# Designing a minibinder against a Fur family regulator

The target is a Fur family transcriptional regulator from Variovorax.

Target sequence: MSVAPGGIVQRLRAARLRPTVARIGALQIVEAAAPESLCAEEVFRQMLLRGTHASIGTVYRTLQQLEAVGLLRKEWGAGRKAFYGLGLAEGEDAPLRLVCGHSGRSVLLSDPELRARLVSAASAQGMDLAGQALTLQAEVRPRAVVPLRRRP

Starting binder: SSRKEEVFERLRSIFLEIARDFNVSEEEIKELFFRLYDRLGGIGDYAPLFDEALQKILRYLEQ

All structures and binding effects described here are predicted by computer, and none has been measured in a laboratory.

## Binder helices 1 and 3

The first mutant of the binder, Asp21Leu + Ala47Gln + Leu54Ile, is expected to bind more weakly than the starting design, which remains the baseline. Binder Asp21 hydrogen-bonds to the backbone of target Ile8 and Val9, whereas leucine only rests against target Val9 and Gln10. Gln47 merely grazes the target, and position 54 shifts from target Thr20 to Val21. The lost hydrogen bonds are a plausible cause, though the three effects cannot be separated.

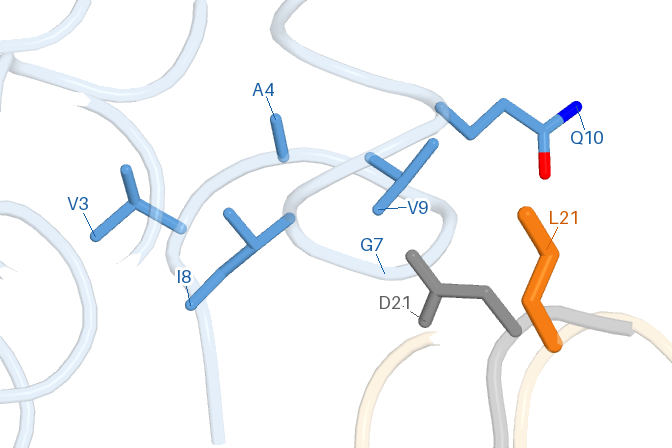
Asp21Leu near target Gly7, Ile8, Val9 and Gln10, with the old side chain gray, the new one orange and target residues blue. Only one of the repeated predictions is pictured each time, with dashes for its possible hydrogen bonds; the description keeps to bonds found in a majority of the models.

Val24Ile + Ala47Ile + Glu62Asp is expected to be a stronger binder and becomes the baseline. The substituted sites say little about why: binder loop position 24 has no lasting contact, 47 still brushes target His53, and Asp62 keeps the salt bridge to target Arg13. Elsewhere, binder Ile14 gains target Thr52 and Asp21 bonds to the backbone of target Gln10, while Phe22 loses target Val9.

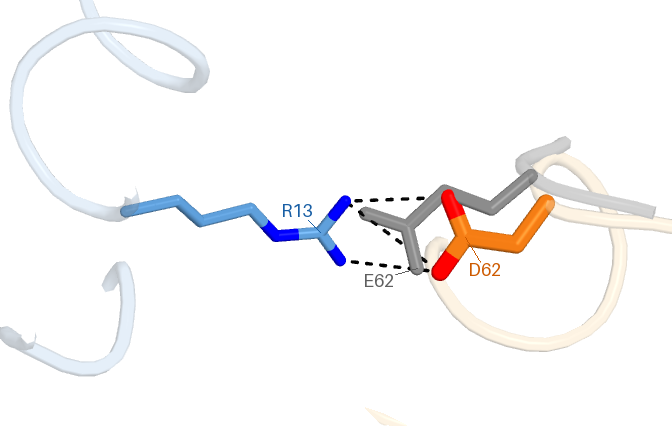
Glu62Asp beside target Arg13.

## The nonpolar patch around target Pro19 and Val21

Ile18Thr + Leu58Met is expected to be a much weaker binder. In the baseline, binder Ile18 skims target Val9 and Leu58 lies against target Pro19. The mutant has no reliable predicted placement, so its contacts are unknown, but a polar threonine may suit this greasy region poorly.

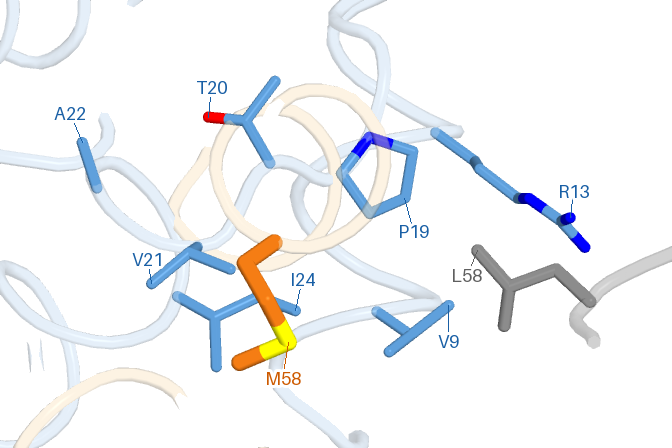
Leu58Met overlaid on the baseline near target Val9, Arg13 and Pro19.

With Ile14Tyr + Leu58Trp, predicted binding again drops sharply, and the binding mode is uncertain. Binder Ile14 normally nestles against target Val21, Ile24 and Thr52. Large rings both there and beside target Pro19 may be more than the interface can fit.

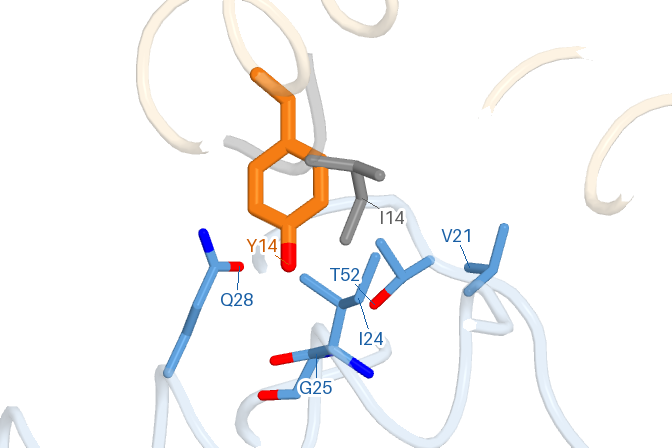
Ile14Tyr overlaid on the baseline near target Val21, Ile24 and Thr52.

A far weaker binder is also expected from Ile47Met + Leu58Phe. One substitution alters a faint contact with target His53, the other the packing on target Pro19. Without a trustworthy model of the complex, neither can be singled out.

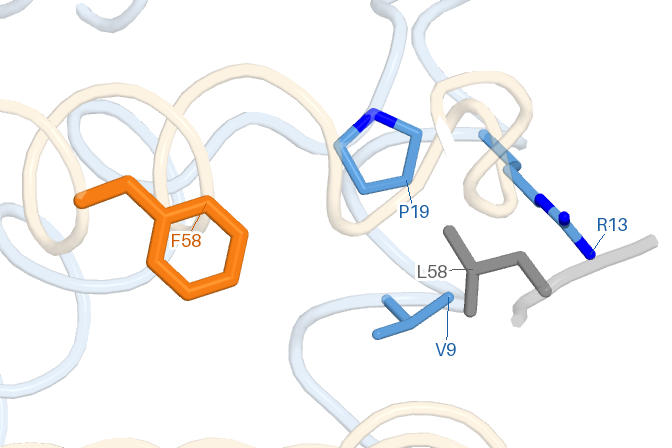
Leu58Phe overlaid on the baseline near target Val9, Arg13 and Pro19.

Glu17Asp + Leu58Phe is likewise expected to bind far more weakly, with no settled orientation. Binder Glu17 lies against target Ile8 and Ile24 and hydrogen-bonds to the Ile8 backbone. Aspartate, one carbon shorter, may not reach as well, although the phenylalanine shared with the previous mutant could also matter.

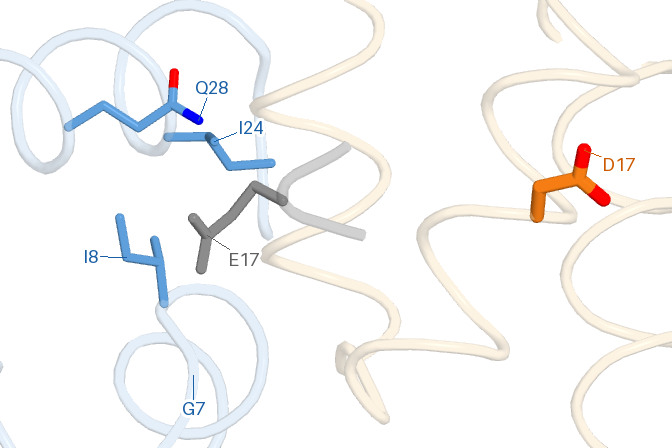
Glu17Asp overlaid on the baseline near target Ile8, Ile24 and Gln28.

For Ile14Val + Phe50Trp, the expectation is much weaker binding and no dependable placement. Both original binder residues touch target Val21. Shrinking one while enlarging the other may spoil their joint fit around it.

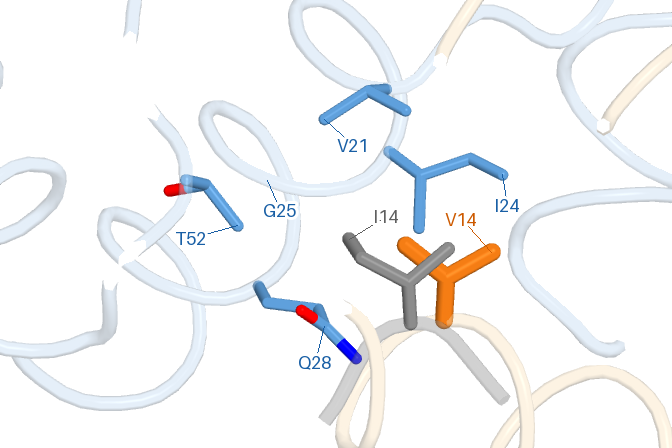
Ile14Val overlaid on the baseline near target Val21, Ile24 and Thr52.

## Polar contacts with target Gln28, Arg18 and Arg13

Glu17Tyr + Leu54Phe + Asp62Trp is expected to be a far weaker binder. Aromatic rings replace the binder residues that bond to the target's Ile8 backbone, lie against its Thr20 and pair with its Arg13. The new contacts cannot be modelled with confidence, but both added bulk and lost charge could contribute.

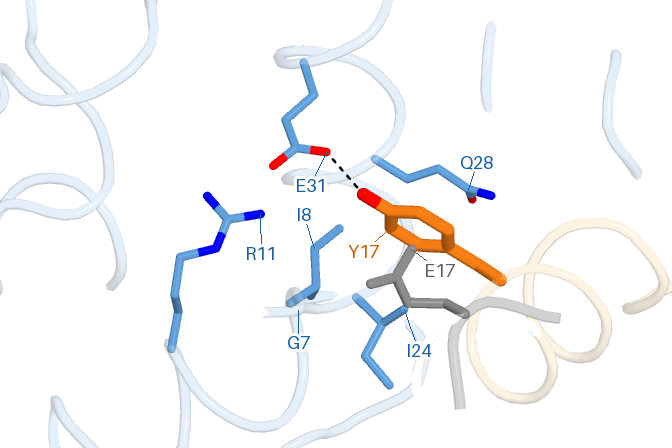
Glu17Tyr near target Ile8, Arg11, Ile24 and Gln28.

Glu17Gln + Gln55Glu is expected to bind more strongly and is carried forward as the baseline. Binder Gln17 still lies against target Ile8 and Ile24, but its hydrogen bond moves from the Ile8 backbone to target Gln28, which gives up one bond to binder Ser13. Binder Glu55 trades packing on target Arg18 and a bond to the target's Pro19 backbone for a salt bridge with Arg18. Binder Phe22 and Leu58 also regain target Val9. In effect, a negative charge moves from a partly nonpolar site to a positive partner, which may explain the gain.

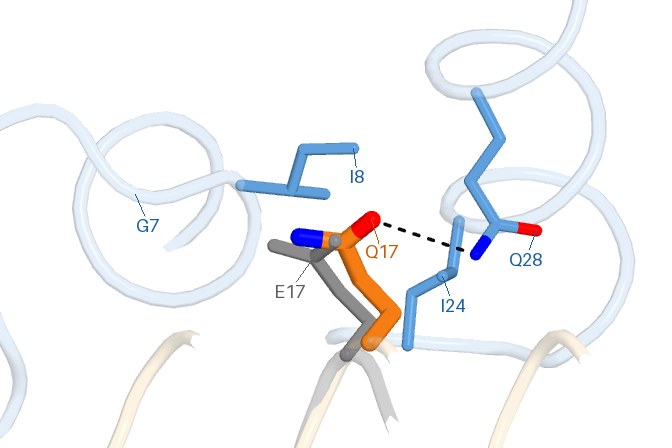
Glu17Gln near target Ile8, Ile24 and Gln28.

A stronger binder is also expected from Leu11Tyr + Phe22Tyr, which becomes the new baseline. Binder Leu11 only grazed target Val21, while Tyr11 settles against it. Binder Tyr22 keeps the ring's contacts with target Ser2, Val3 and Val9 and adds a hydrogen bond to target Arg13, presumably through its hydroxyl. Binder Ile47 now meets target Val21 and Ala54 too. Either tyrosine, or both, may be responsible.

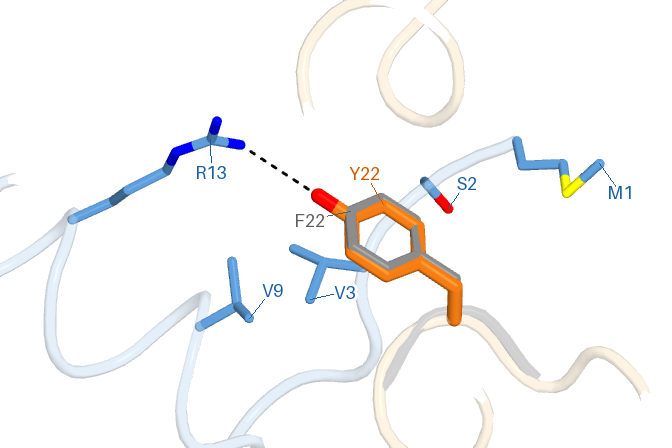
Phe22Tyr near target Ser2, Val3, Val9 and Arg13.

## The target backbone at Ile8 and Val9

Tyr11Phe + Asp21Ala is expected to be a much weaker binder. Binder Phe11 keeps target Val21 and adds Thr52, but Ala21 loses the hydrogen bonds to the target backbone at Ala4, Ile8 and Val9. Binder Gln17 and Tyr22 shed contacts as well. The aspartate is the likelier cause: target Ile8 and Val9 begin a helix, where free backbone NH groups suit a carboxylate.

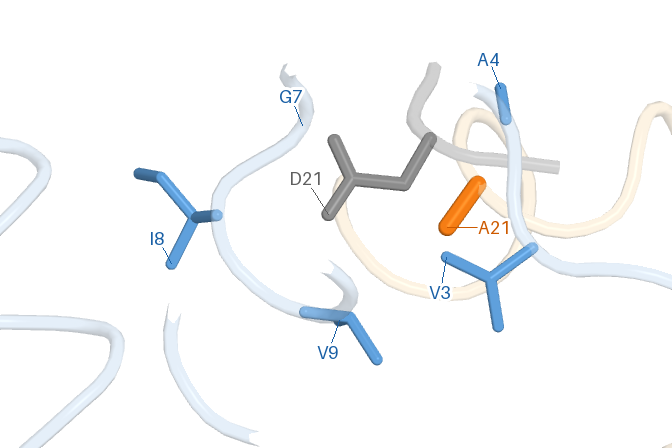
Asp21Ala near target Ala4, Gly7, Ile8 and Val9.

Expected binding falls steeply for Ser13Asp + Asp21Gln + Leu61Ala, which finds no reliable placement. Binder positions 13 and 61 contact target Gln28 and Met1 through their own backbones, which any of these side chains might allow. Glutamine at 21, however, is longer than aspartate and uncharged, so it may cap the target helix poorly.

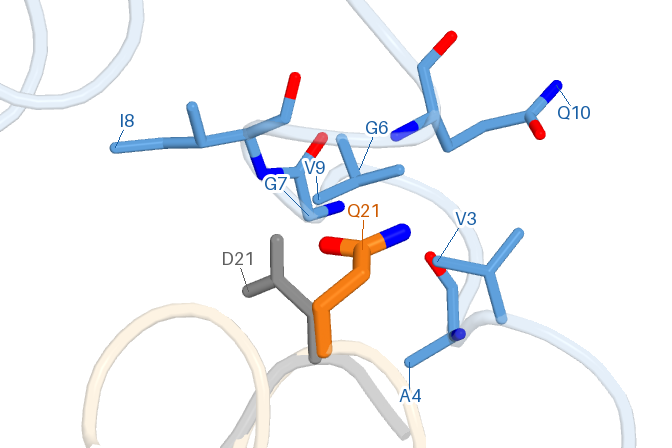
Asp21Gln overlaid on the baseline near target Gly7, Ile8 and Val9.

Asp21Asn + Leu54Met is also expected to bind much more weakly, with an uncertain binding mode. Asparagine nearly matches aspartate in shape, hinting that the charge itself matters. Methionine could instead disturb the packing on target Thr20, so the case is not closed.

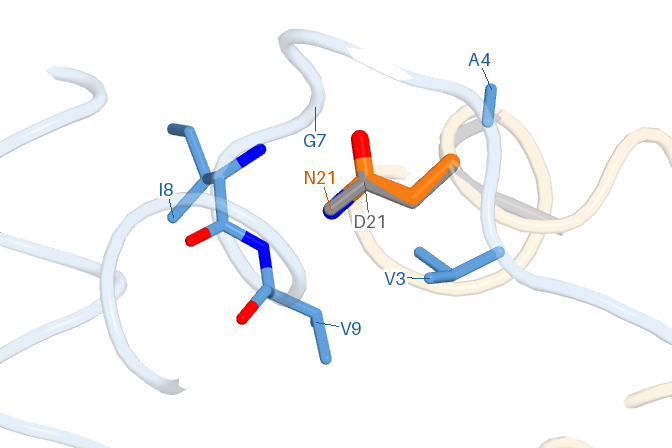
Asp21Asn overlaid on the baseline near target Gly7, Ile8 and Val9.

## The surface from target Thr20 to Gln28

Ser13Thr + Gln17Met is expected to be a weaker binder. Binder Thr13 keeps its backbone bond to target Gln28 and adds contact with target Arg50. Binder Met17 preserves the packing but drops the hydrogen bond to Gln28, and binder Asp21 and Leu58 lose packing on target Val9. This suggests that nonpolar contact alone does not replace the amide at 17.

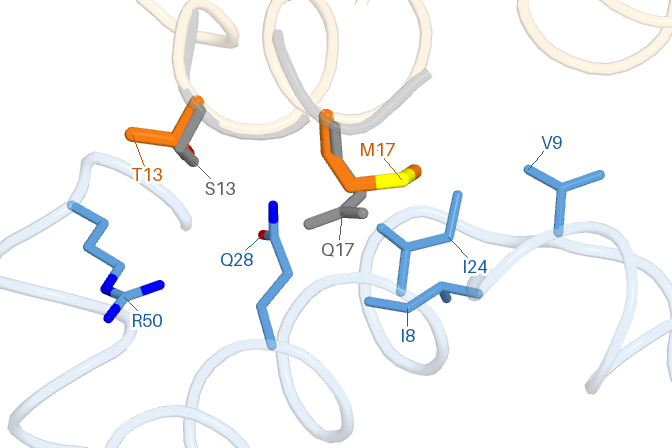
Gln17Met and Ser13Thr near target Ile8, Ile24, Gln28 and Arg50.

Ser13Leu + Phe50Met + Leu58Phe is expected to bind about as well as the baseline, which is retained. Binder Leu13 adds target Arg50, Met50 keeps target Val21, and Phe58 keeps target Val9 and Pro19, while Tyr22 and Leu54 each lose some packing. Phenylalanine can therefore fit at 58. Its earlier poor results may reflect the accompanying substitutions or the older baseline.

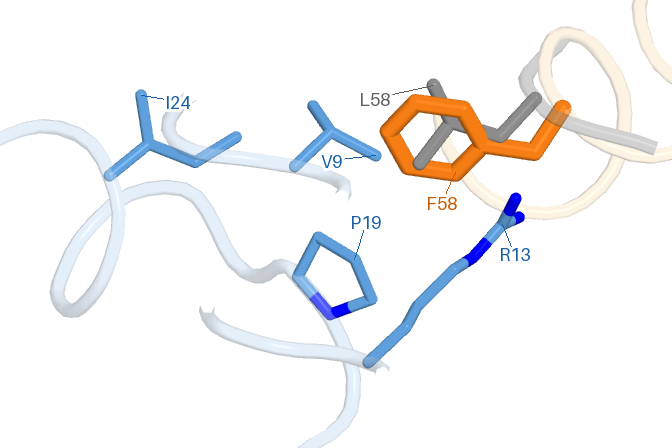
Leu58Phe near target Val9, Arg13 and Pro19.

Tyr11Ile + Gln17Tyr + Asp51Ser is expected to be a far weaker binder, with no convincing placement. It removes a ring from beside target Val21, the amide that bonds to target Gln28, and the carboxylate that bonds to the backbone of target Val21. Any of these losses could count.

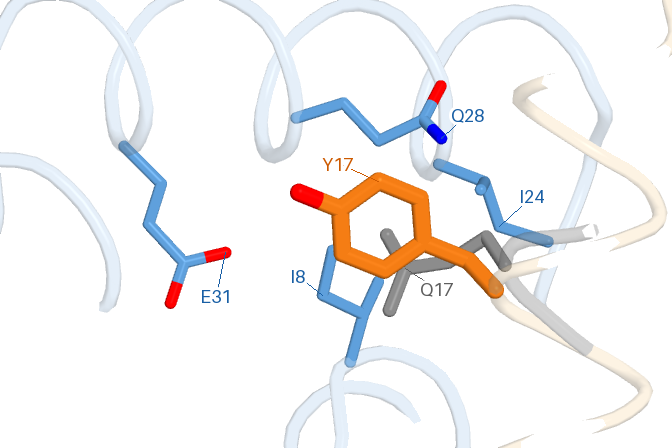
Gln17Tyr near target Ile8, Ile24, Gln28 and Glu31.

Much weaker binding is expected of Arg10Met + Arg20Met + Asp51Phe too, again without a dependable complex. Binder Arg10 rests on target Gly51, and Arg20 only brushes target Gln28. Binder Asp51 seems the larger loss, since phenylalanine cannot take over its hydrogen bond to the start of the target helix at Val21.

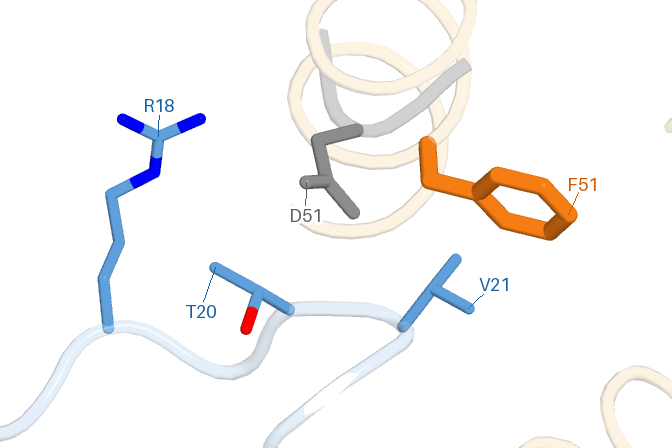
Asp51Phe overlaid on the baseline near target Arg18, Thr20 and Val21.

Arg39Lys + Phe50Met leaves expected binding essentially unchanged, and the baseline stays. Binder position 39, on helix 2, has no lasting target contact with either residue. Binder Met50 again lies against target Val21, while Leu54 shifts there from target Thr20. Position 50 apparently does not need a ring.

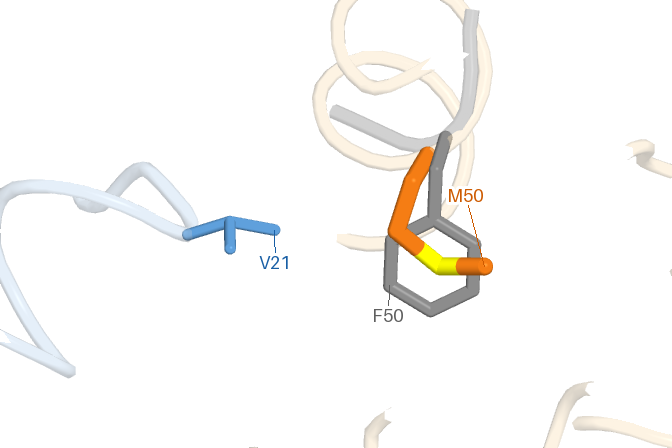
Phe50Met beside target Val21.

## Around target Arg13

Tyr11Leu + Tyr22Ile + Asp62Met is expected to be a much weaker binder. Binder Leu11 touches target Thr52 instead of Val21, and Ile22 only grazes target Val9 and Gln10. Binder Met62 lies against target Val9 and Arg13 but cannot form a salt bridge. Target Arg13 thus loses both polar partners, and the binder's backbone bonds to target Met1 disappear, losses that the new packing apparently cannot offset.

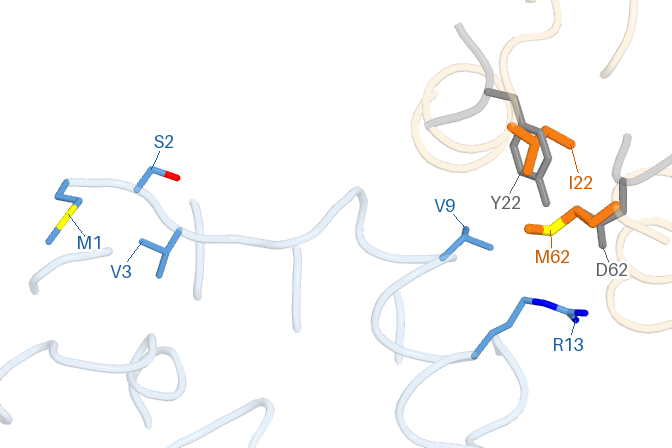
Tyr22Ile and Asp62Met near target Ser2, Val3, Val9 and Arg13.

## What the target wants

The best design carries Leu11Tyr + Glu17Gln + Phe22Tyr + Val24Ile + Ala47Ile + Gln55Glu + Glu62Asp. It is expected to be a far stronger binder than the starting design, and its interface is predicted with confidence.

Final binder: SSRKEEVFERYRSIFLQIARDYNISEEEIKELFFRLYDRLGGIGDYIPLFDEALEKILRYLDQ

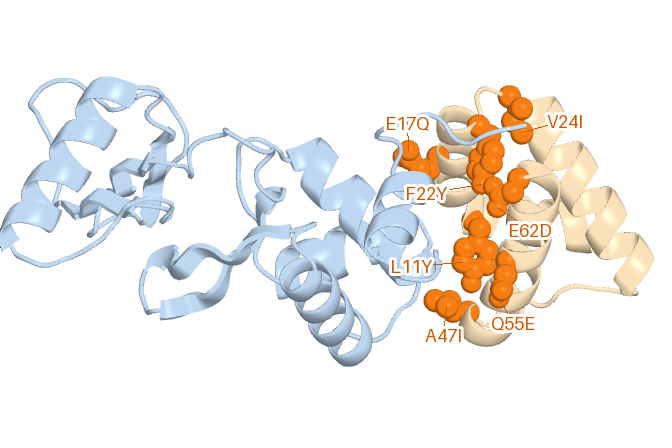
The final complex, with the target pale blue, the binder pale orange and the side chains that differ from the start as orange spheres.

The predictions favor a nonpolar core bordered by well-matched polar groups, although every mutant combines substitutions, so each single-position preference is an inference. On the binder, they favor aspartates at 21 and 51, bonding to the target backbone at Ile8, Val9 and Val21. Acidic residues at 55 and 62 pair with target Arg18 and Arg13. Tyrosine at 22 joins packing to a hydrogen bond with target Arg13, and glutamine at 17 does the same with target Gln28.

In the core, binder Tyr11, Ile14, Ile47 and Phe50 surround target Val21, while Leu54 and Leu58 cover target Thr20, Pro19 and Val9. Methionine at 50 appears acceptable, as does phenylalanine at 58 in one combination. The predictions argue against replacing either backbone-bonding aspartate, resizing Ile14, putting tyrosine at 17, or trading the polar partners of target Arg13 and Gln28 for nonpolar contact.